# Side-chain replacements in a minibinder against a bacterial recombinase family protein

A tyrosine on a helix of the target, a bacterial recombinase family protein, marked the site addressed by a 75-residue helical minibinder. The structures and binding effects described here were computed, and only experiments could confirm them.

Target sequence: MARKSRKHPELTIPVSKDTVGYIRLSVLNRDPHGSVENQRLMIEEWGRQHQTPIMRYYIDNGFSGKRFDRPAFQEMLRDIEKSKIDCVVVKDLSRLGRDYITVGYYLEMFFPSKNVQFVSINDQFDTTDGITNRDKS

Starting binder sequence: MASLLSDPEDQRRALIAAAEFFRELRKLQPPGPNLTPEEMLRILRRFAGRNFSPEFVKEFEEQLIRFLKWLAERQ

A model of the two together, with the target as the first chain:
Amino acid sequence: MARKSRKHPELTIPVSKDTVGYIRLSVLNRDPHGSVENQRLMIEEWGRQHQTPIMRYYIDNGFSGKRFDRPAFQEMLRDIEKSKIDCVVVKDLSRLGRDYITVGYYLEMFFPSKNVQFVSINDQFDTTDGITNRDKS
Amino acid sequence: MASLLSDPEDQRRALIAAAEFFRELRKLQPPGPNLTPEEMLRILRRFAGRNFSPEFVKEFEEQLIRFLKWLAERQ
């Protein structure tokens, strides 16, 4: 239902972006209040505020931010390669990882090269807004 | 020293430096492959040097080299 816009023949309805959430929890424990459920609720609320339903969640529960061979992260990358994802949303930048070189690579090389928008809710970071504004300067 | 970034603000600064480095690298289209190691180092020092110690810059370079090697091995 939400993905159907057949009533409007022109582009007066915003084109929906295939938007996914990425969630990661470390191996130390599974605190329910700071864990998968909290991250999901935050991403879900972001989606409501932006009229952008979250189509899927990729969840790596119990995986270190130092490694990137996490199963759900790798599946998300494969779906990006297949052009199935237009936007990735996370709670904060640390969900992507702790290796700042590798995170920076994904943010500024990989995602832009695949035309994938990236949003970090707690950092108020949106590659579309930040990149566009700074590039015009 | 940089590998012990437990302070969230220091982690954020390191992330910003890395992101800015890759953004500059992307602007040098198309030739990421055309950059010499010396040019990569020069670009890195330009973005990290104002707010980072020489030790941090050296650590950043070492981690960048390891990352590029890891990336090439996966391909």

That tyrosine, Tyr100, lay in a largely hydrophobic patch with Leu93, Ile101, Val103 and Tyr105, flanked by the acidic Glu108 and Asp123. Below, residues numbered above 90 belong to the target and all others to the binder. Each step was made on the working design, the best so far, and compared with it.

## Helix 1 and the Glu108 edge

Step 1 put asparagine in place of Arg12 and tyrosine in place of both Ala19 and Arg23, and was predicted to destabilize the complex strongly. The arginines had formed salt bridges with Asp123 and Glu108, respectively, which neutral side chains could not supply. No reliable binding arrangement emerged, and the replacements were dropped.

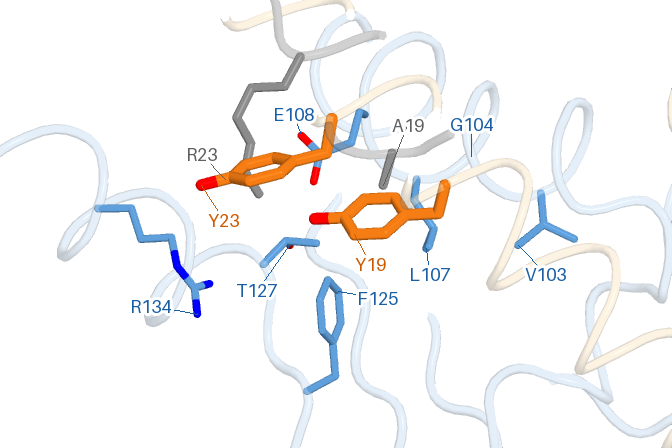
Tyrosines in place of Ala19 and Arg23, overlaid on the earlier pose near Gly104, Leu107 and Glu108, with old side chains gray, new ones orange and target residues blue. The close-ups each come from a single predicted structure, whose polar contacts are dashed; only those that persist from model to model count as bonds in the text.

Methionine in place of Ala18, histidine in place of Arg23 and tryptophan in place of Leu25 (step 2) were also predicted to be severely destabilizing, and were discarded. Ala18 had rested against Tyr100 and Ile101, where a longer side chain may have lacked room. An uncertain pose left that inference untested.

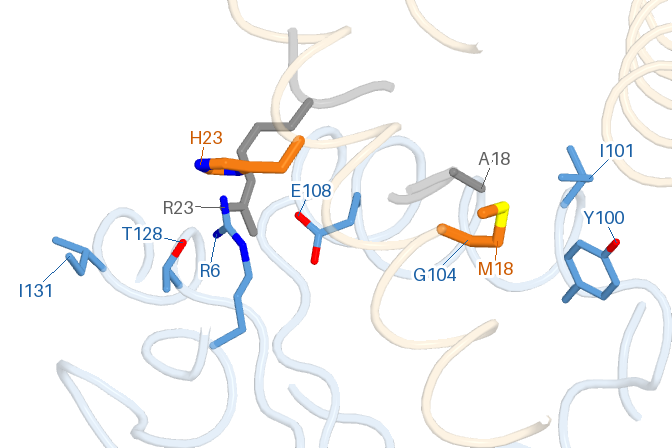
Methionine in place of Ala18 and histidine in place of Arg23, with Tyr100, Ile101 and Glu108.

## The aromatic patch and helix 3

Step 3 combined tyrosine in place of Phe22, isoleucine in place of Arg23, leucine in place of Phe60 and asparagine in place of Gln63. A large predicted destabilization ruled it out. Phe22 had lain across Ile101, Gly104, Tyr105 and Met109, a mostly nonpolar surface that might accommodate a hydroxyl poorly, but without a dependable pose no single cause could be identified.

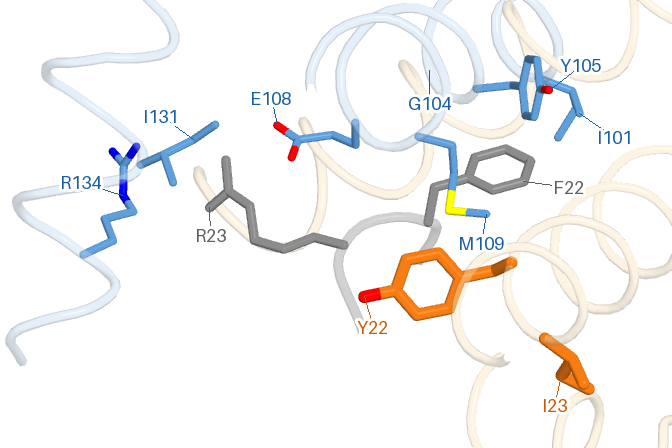
Tyrosine in place of Phe22 and isoleucine in place of Arg23, overlaid on the earlier pose near Ile101, Tyr105 and Glu108.

With leucine in place of Pro8 and lysine in place of Leu71 (step 4), predicted stability fell sharply, and neither was kept. Leu71 had packed against Tyr105, whereas Pro8 had no persistent target contact. The variant could not be placed with confidence, and the earlier contacts did not explain why.

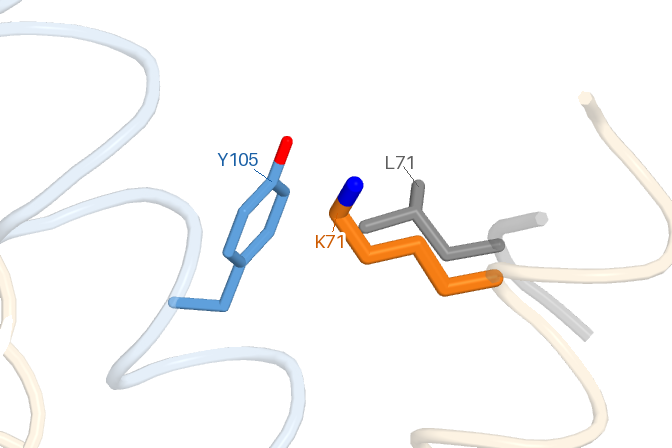
Lysine in place of Leu71, with Tyr105.

Alanine in place of Leu15 and valine in place of Leu64 (step 5) left predicted stability essentially unchanged, so the working design stood. Ala15 still met Tyr100 and Val103 but no longer reached Leu93, while Val64, like the leucine, only grazed Ile101. New packing of Ala19 on Leu107 and Gln63 on Ile101 may have compensated.

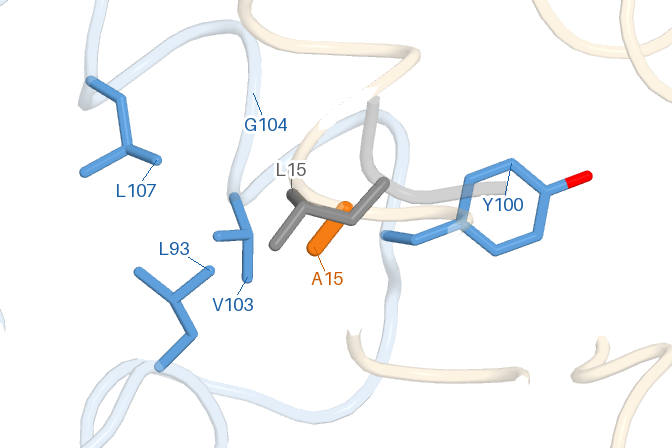
Alanine in place of Leu15, with Leu93, Tyr100 and Val103.

## Along helix 1, from Asp123 to Glu108

Step 6 introduced tryptophan in place of Leu5, phenylalanine in place of Ala14, glutamate in place of Arg23 and methionine in place of Leu25. It was predicted to destabilize the complex greatly and was abandoned. Repulsion between Glu23 and Glu108 was plausible, as was crowding where Ala14 had met Tyr100, though no credible pose was obtained.

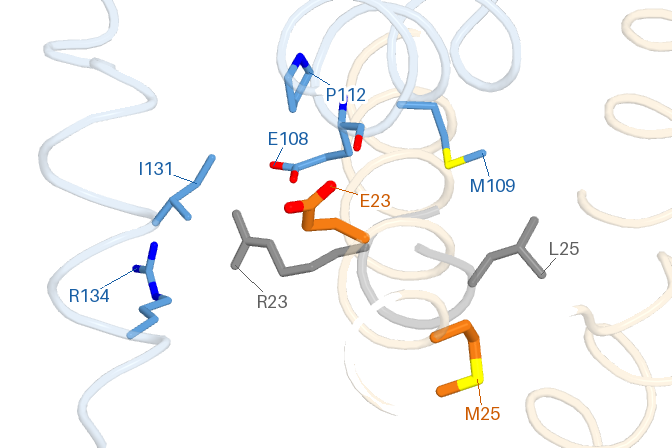
Glutamate in place of Arg23 and methionine in place of Leu25, overlaid on the earlier pose near Glu108, Met109 and Pro112.

Isoleucine in place of Leu15, valine in place of Ala19 and lysine in place of Arg26 (step 7) were predicted to stabilize the complex and entered the working design. Ile15 retained Leu93, Tyr100 and Val103, and Val19 packed against Leu107 and Glu108, where alanine had made only glancing contact. Lys26 kept the salt bridge and backbone hydrogen bond to Glu108, exchanging packing on Pro112 for Glu108 and Met109. Fuller nonpolar contact probably helped, although the replacements were not tested separately.

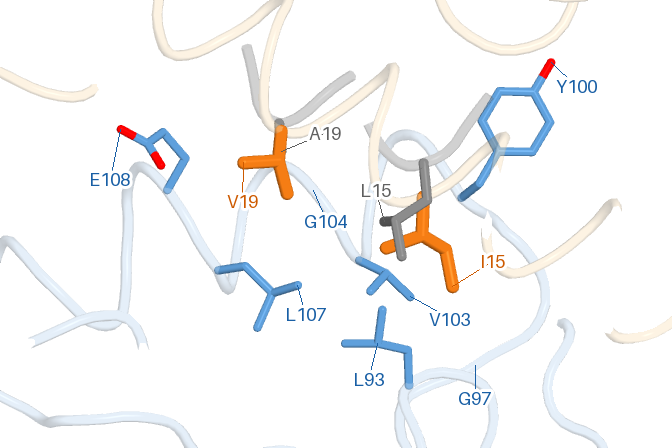
Isoleucine in place of Leu15 and valine in place of Ala19, with Leu93, Tyr100, Val103 and Leu107.

For lysine in place of Arg12 with phenylalanine in place of Leu44 (step 8), the prediction was a more stable complex, and both were adopted. Lys12 reproduced the arginine's packing and salt bridge with Asp123, and neither side chain at position 44, in helix 2, steadily touched the target. The contacts did not account for the gain.

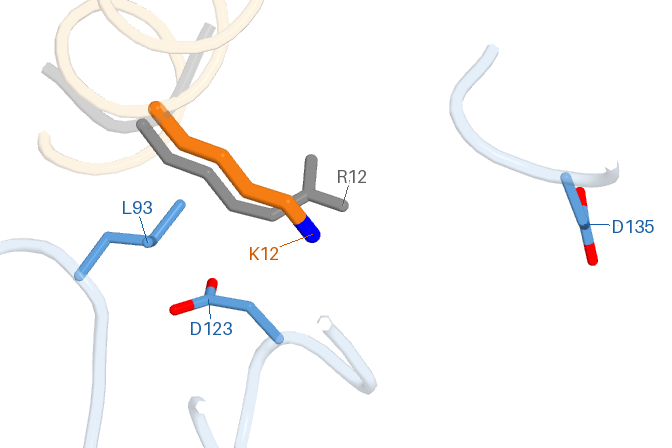
Lysine in place of Arg12, with Leu93, Asp123 and Asp135.

Step 9 placed glutamate at both Leu5 and Arg23, aspartate in place of Glu59 and lysine in place of Leu64. Predicted destabilization was severe, and the set was rejected. Leu5 had by now packed on Tyr100, Leu64 bordered Ile101, and Arg23 engaged Glu108 and Thr132. Charges beside nonpolar surface, or an acid facing Glu108, could explain the failure to find a trustworthy pose.

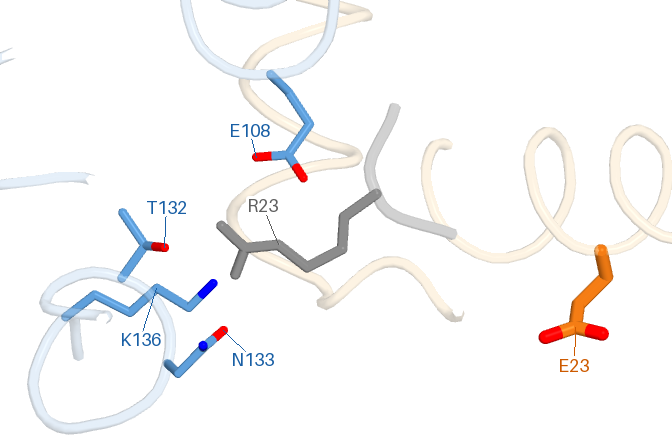
Glutamate in place of Arg23, overlaid on the earlier pose near Glu108 and Thr132.

Tyrosine in place of Phe22 with lysine in place of Arg23 (step 10) was predicted to destabilize the complex markedly and went no further. The pose was again uncertain. Because lysine preserved the charge facing Glu108, suspicion fell on the hydroxyl added over Ile101, Gly104 and Tyr105, though it was never tested alone.

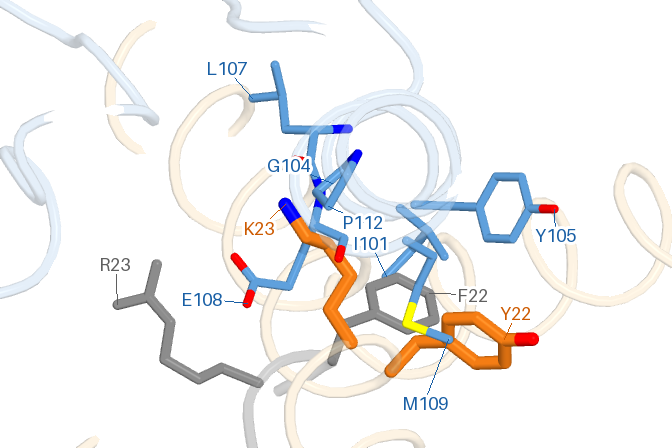
Tyrosine in place of Phe22 and lysine in place of Arg23, overlaid on the earlier pose near Gly104, Tyr105 and Glu108.

## Around Tyr100 and the rim of the site

Phenylalanine in place of Leu5 and glutamate in place of Gln29 (step 11) had no appreciable effect on predicted stability and were not retained. In the N-terminal loop, Phe5 packed on Tyr100 as leucine had, while position 29 remained without steady target contact.

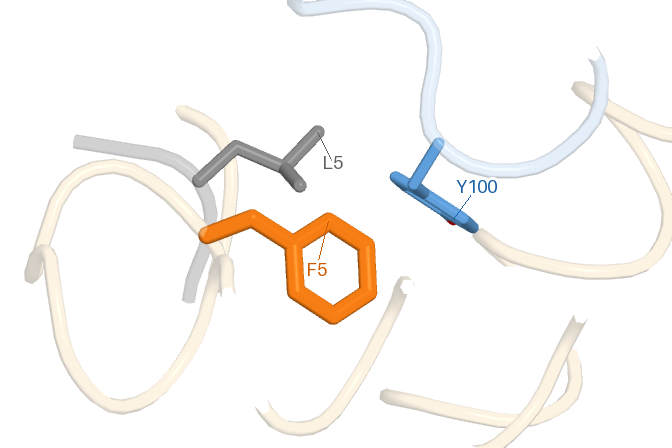
Phenylalanine in place of Leu5, with Tyr100.

Step 12, arginine in place of Lys27 and leucine in place of Phe60, was predicted to stabilize the complex and was carried forward. Position 27 made no lasting contact. Leu60 kept Tyr100 but gave up Ile101, which Phe44 now reached; Gln11 gained Tyr100, and Gln63 shifted from Tyr100 to Asp99. The smaller side chain may have let its neighbors repack, although it had not rescued the combination in step 3.

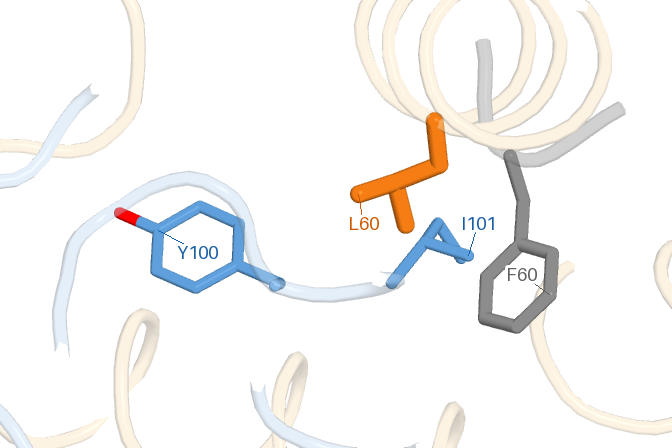
Leucine in place of Phe60, with Tyr100 and Ile101.

Aspartate in place of Ser3, phenylalanine in place of Leu5, serine in place of Arg23 and lysine in place of Leu71 (step 13) together raised predicted stability and joined the working design. Asp3 formed a new salt bridge with Arg98, and Phe5 firmed up a contact with Tyr100 that had become marginal. Lys71 hydrogen-bonded to Tyr105, which Leu71 had ceased to touch steadily, so the lysine of step 4 was acceptable in this setting. Ser23 still packed on Glu108, without the salt bridge.

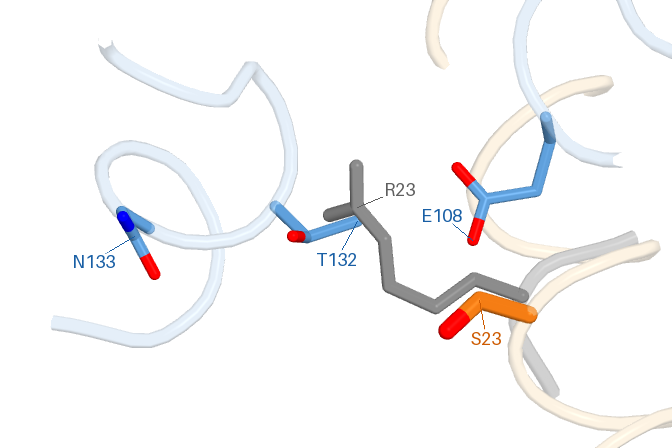
Serine in place of Arg23, with Glu108, Thr132 and Asn133.

Arginine in place of Ser23 with methionine in place of Phe47 (step 14) was predicted neither to stabilize nor to destabilize the complex noticeably, and the working design was unchanged. The salt bridge to Glu108 returned, while position 47 stayed off the interface. That bridge therefore appeared dispensable here, perhaps because Lys26 already paired with Glu108.

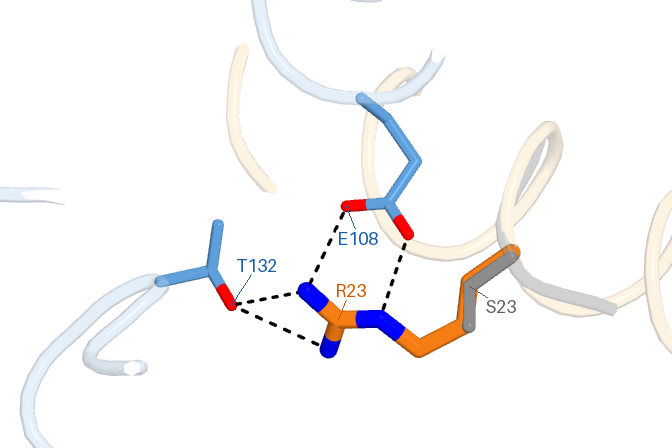
Arginine in place of Ser23, with Glu108 and Thr132.

## The Ile101 surface

Step 15 put leucine in place of Ala18, aspartate in place of Glu20 and glutamate in place of Phe44. The complex was predicted to be far less stable, and all three were discarded. Ala18 and Phe44 had both packed on Ile101, while Glu20 only brushed Asp135. With no well-defined pose, crowding at 18 and a buried charge at 44 remained possibilities.

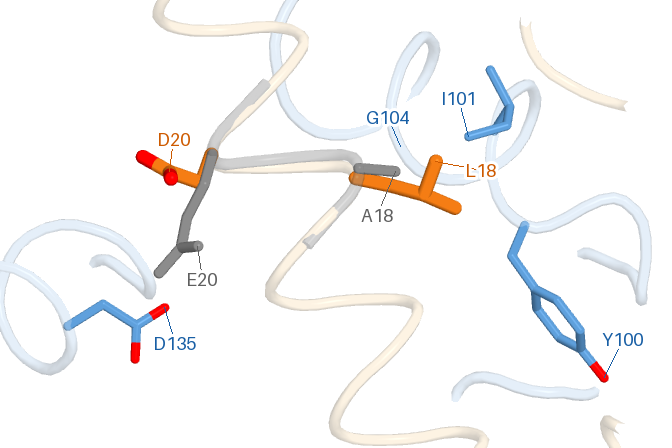
Leucine in place of Ala18 and aspartate in place of Glu20, overlaid on the earlier pose near Tyr100, Ile101 and Asp135.

Isoleucine in place of Lys12, valine in place of Ile16, phenylalanine in place of Leu64 and tryptophan in place of Phe67 (step 16) were predicted to destabilize the complex and were not adopted. Ile12 scarcely reached Asp123, losing the lysine's packing and backbone hydrogen bond, and Val16 lost Ile131. Phe64 still met Ile101, but Trp67 kept Ile101 and Tyr105 without Thr102. The contacts of Leu60 with Tyr100 and Lys71 with Tyr105 also disappeared, suggesting that the larger rings disturbed helix 3.

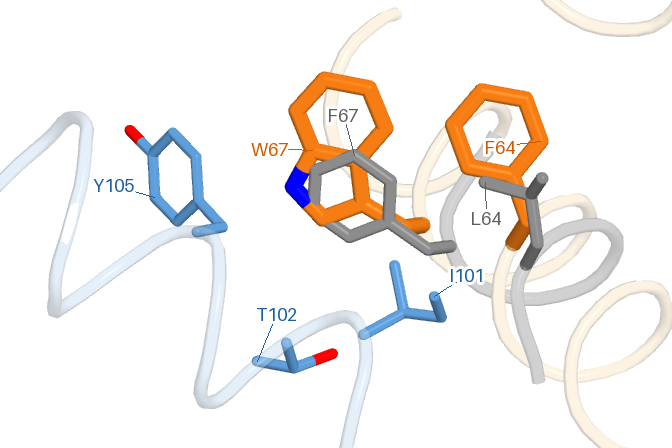
Tryptophan in place of Phe67 and phenylalanine in place of Leu64, with Ile101, Thr102 and Tyr105.

## What the target wanted from a binder

The best design came from step 13. Its interface was modelled with confidence, and its complex was predicted to be much more stable than the starting one.

Final binder sequence: MADLFSDPEDQKRAIIAAVEFFSELKRLQPPGPNLTPEEMLRIFRRFAGRNFSPEFVKELEEQLIRFLKWKAERQ

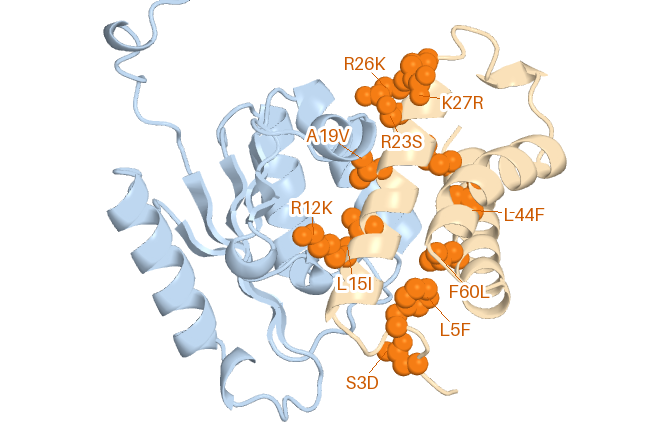
The final complex, with the target pale blue, the binder pale orange and side chains that differ from the start as orange spheres.

The predictions favored nonpolar cover for the target's Tyr100 to Met109 stretch. Phe5 and Leu60 met Tyr100, Ile15 spanned Leu93, Tyr100 and Val103, and Val19 reached Leu107. Phe22 and Phe67 lay on Ile101 and Tyr105, with Phe44 and Leu64 also against Ile101. Small alanines suited positions 14 and 18.

Around this core, the favored design placed polar partners: Asp3 for Arg98, Lys12 for Asp123, Lys26 for Glu108, Lys71 for Tyr105, and Gln63 for the backbone of Arg98, Tyr100 and Ile101. Position 23 accepted either serine or arginine.

The predictions argued against bulk at 14 and 18, tyrosine at 22, an acid at 23, charges at 44 and 64, and larger rings at 64 and 67. Each was tried only alongside other replacements, so these cautions remained inferences.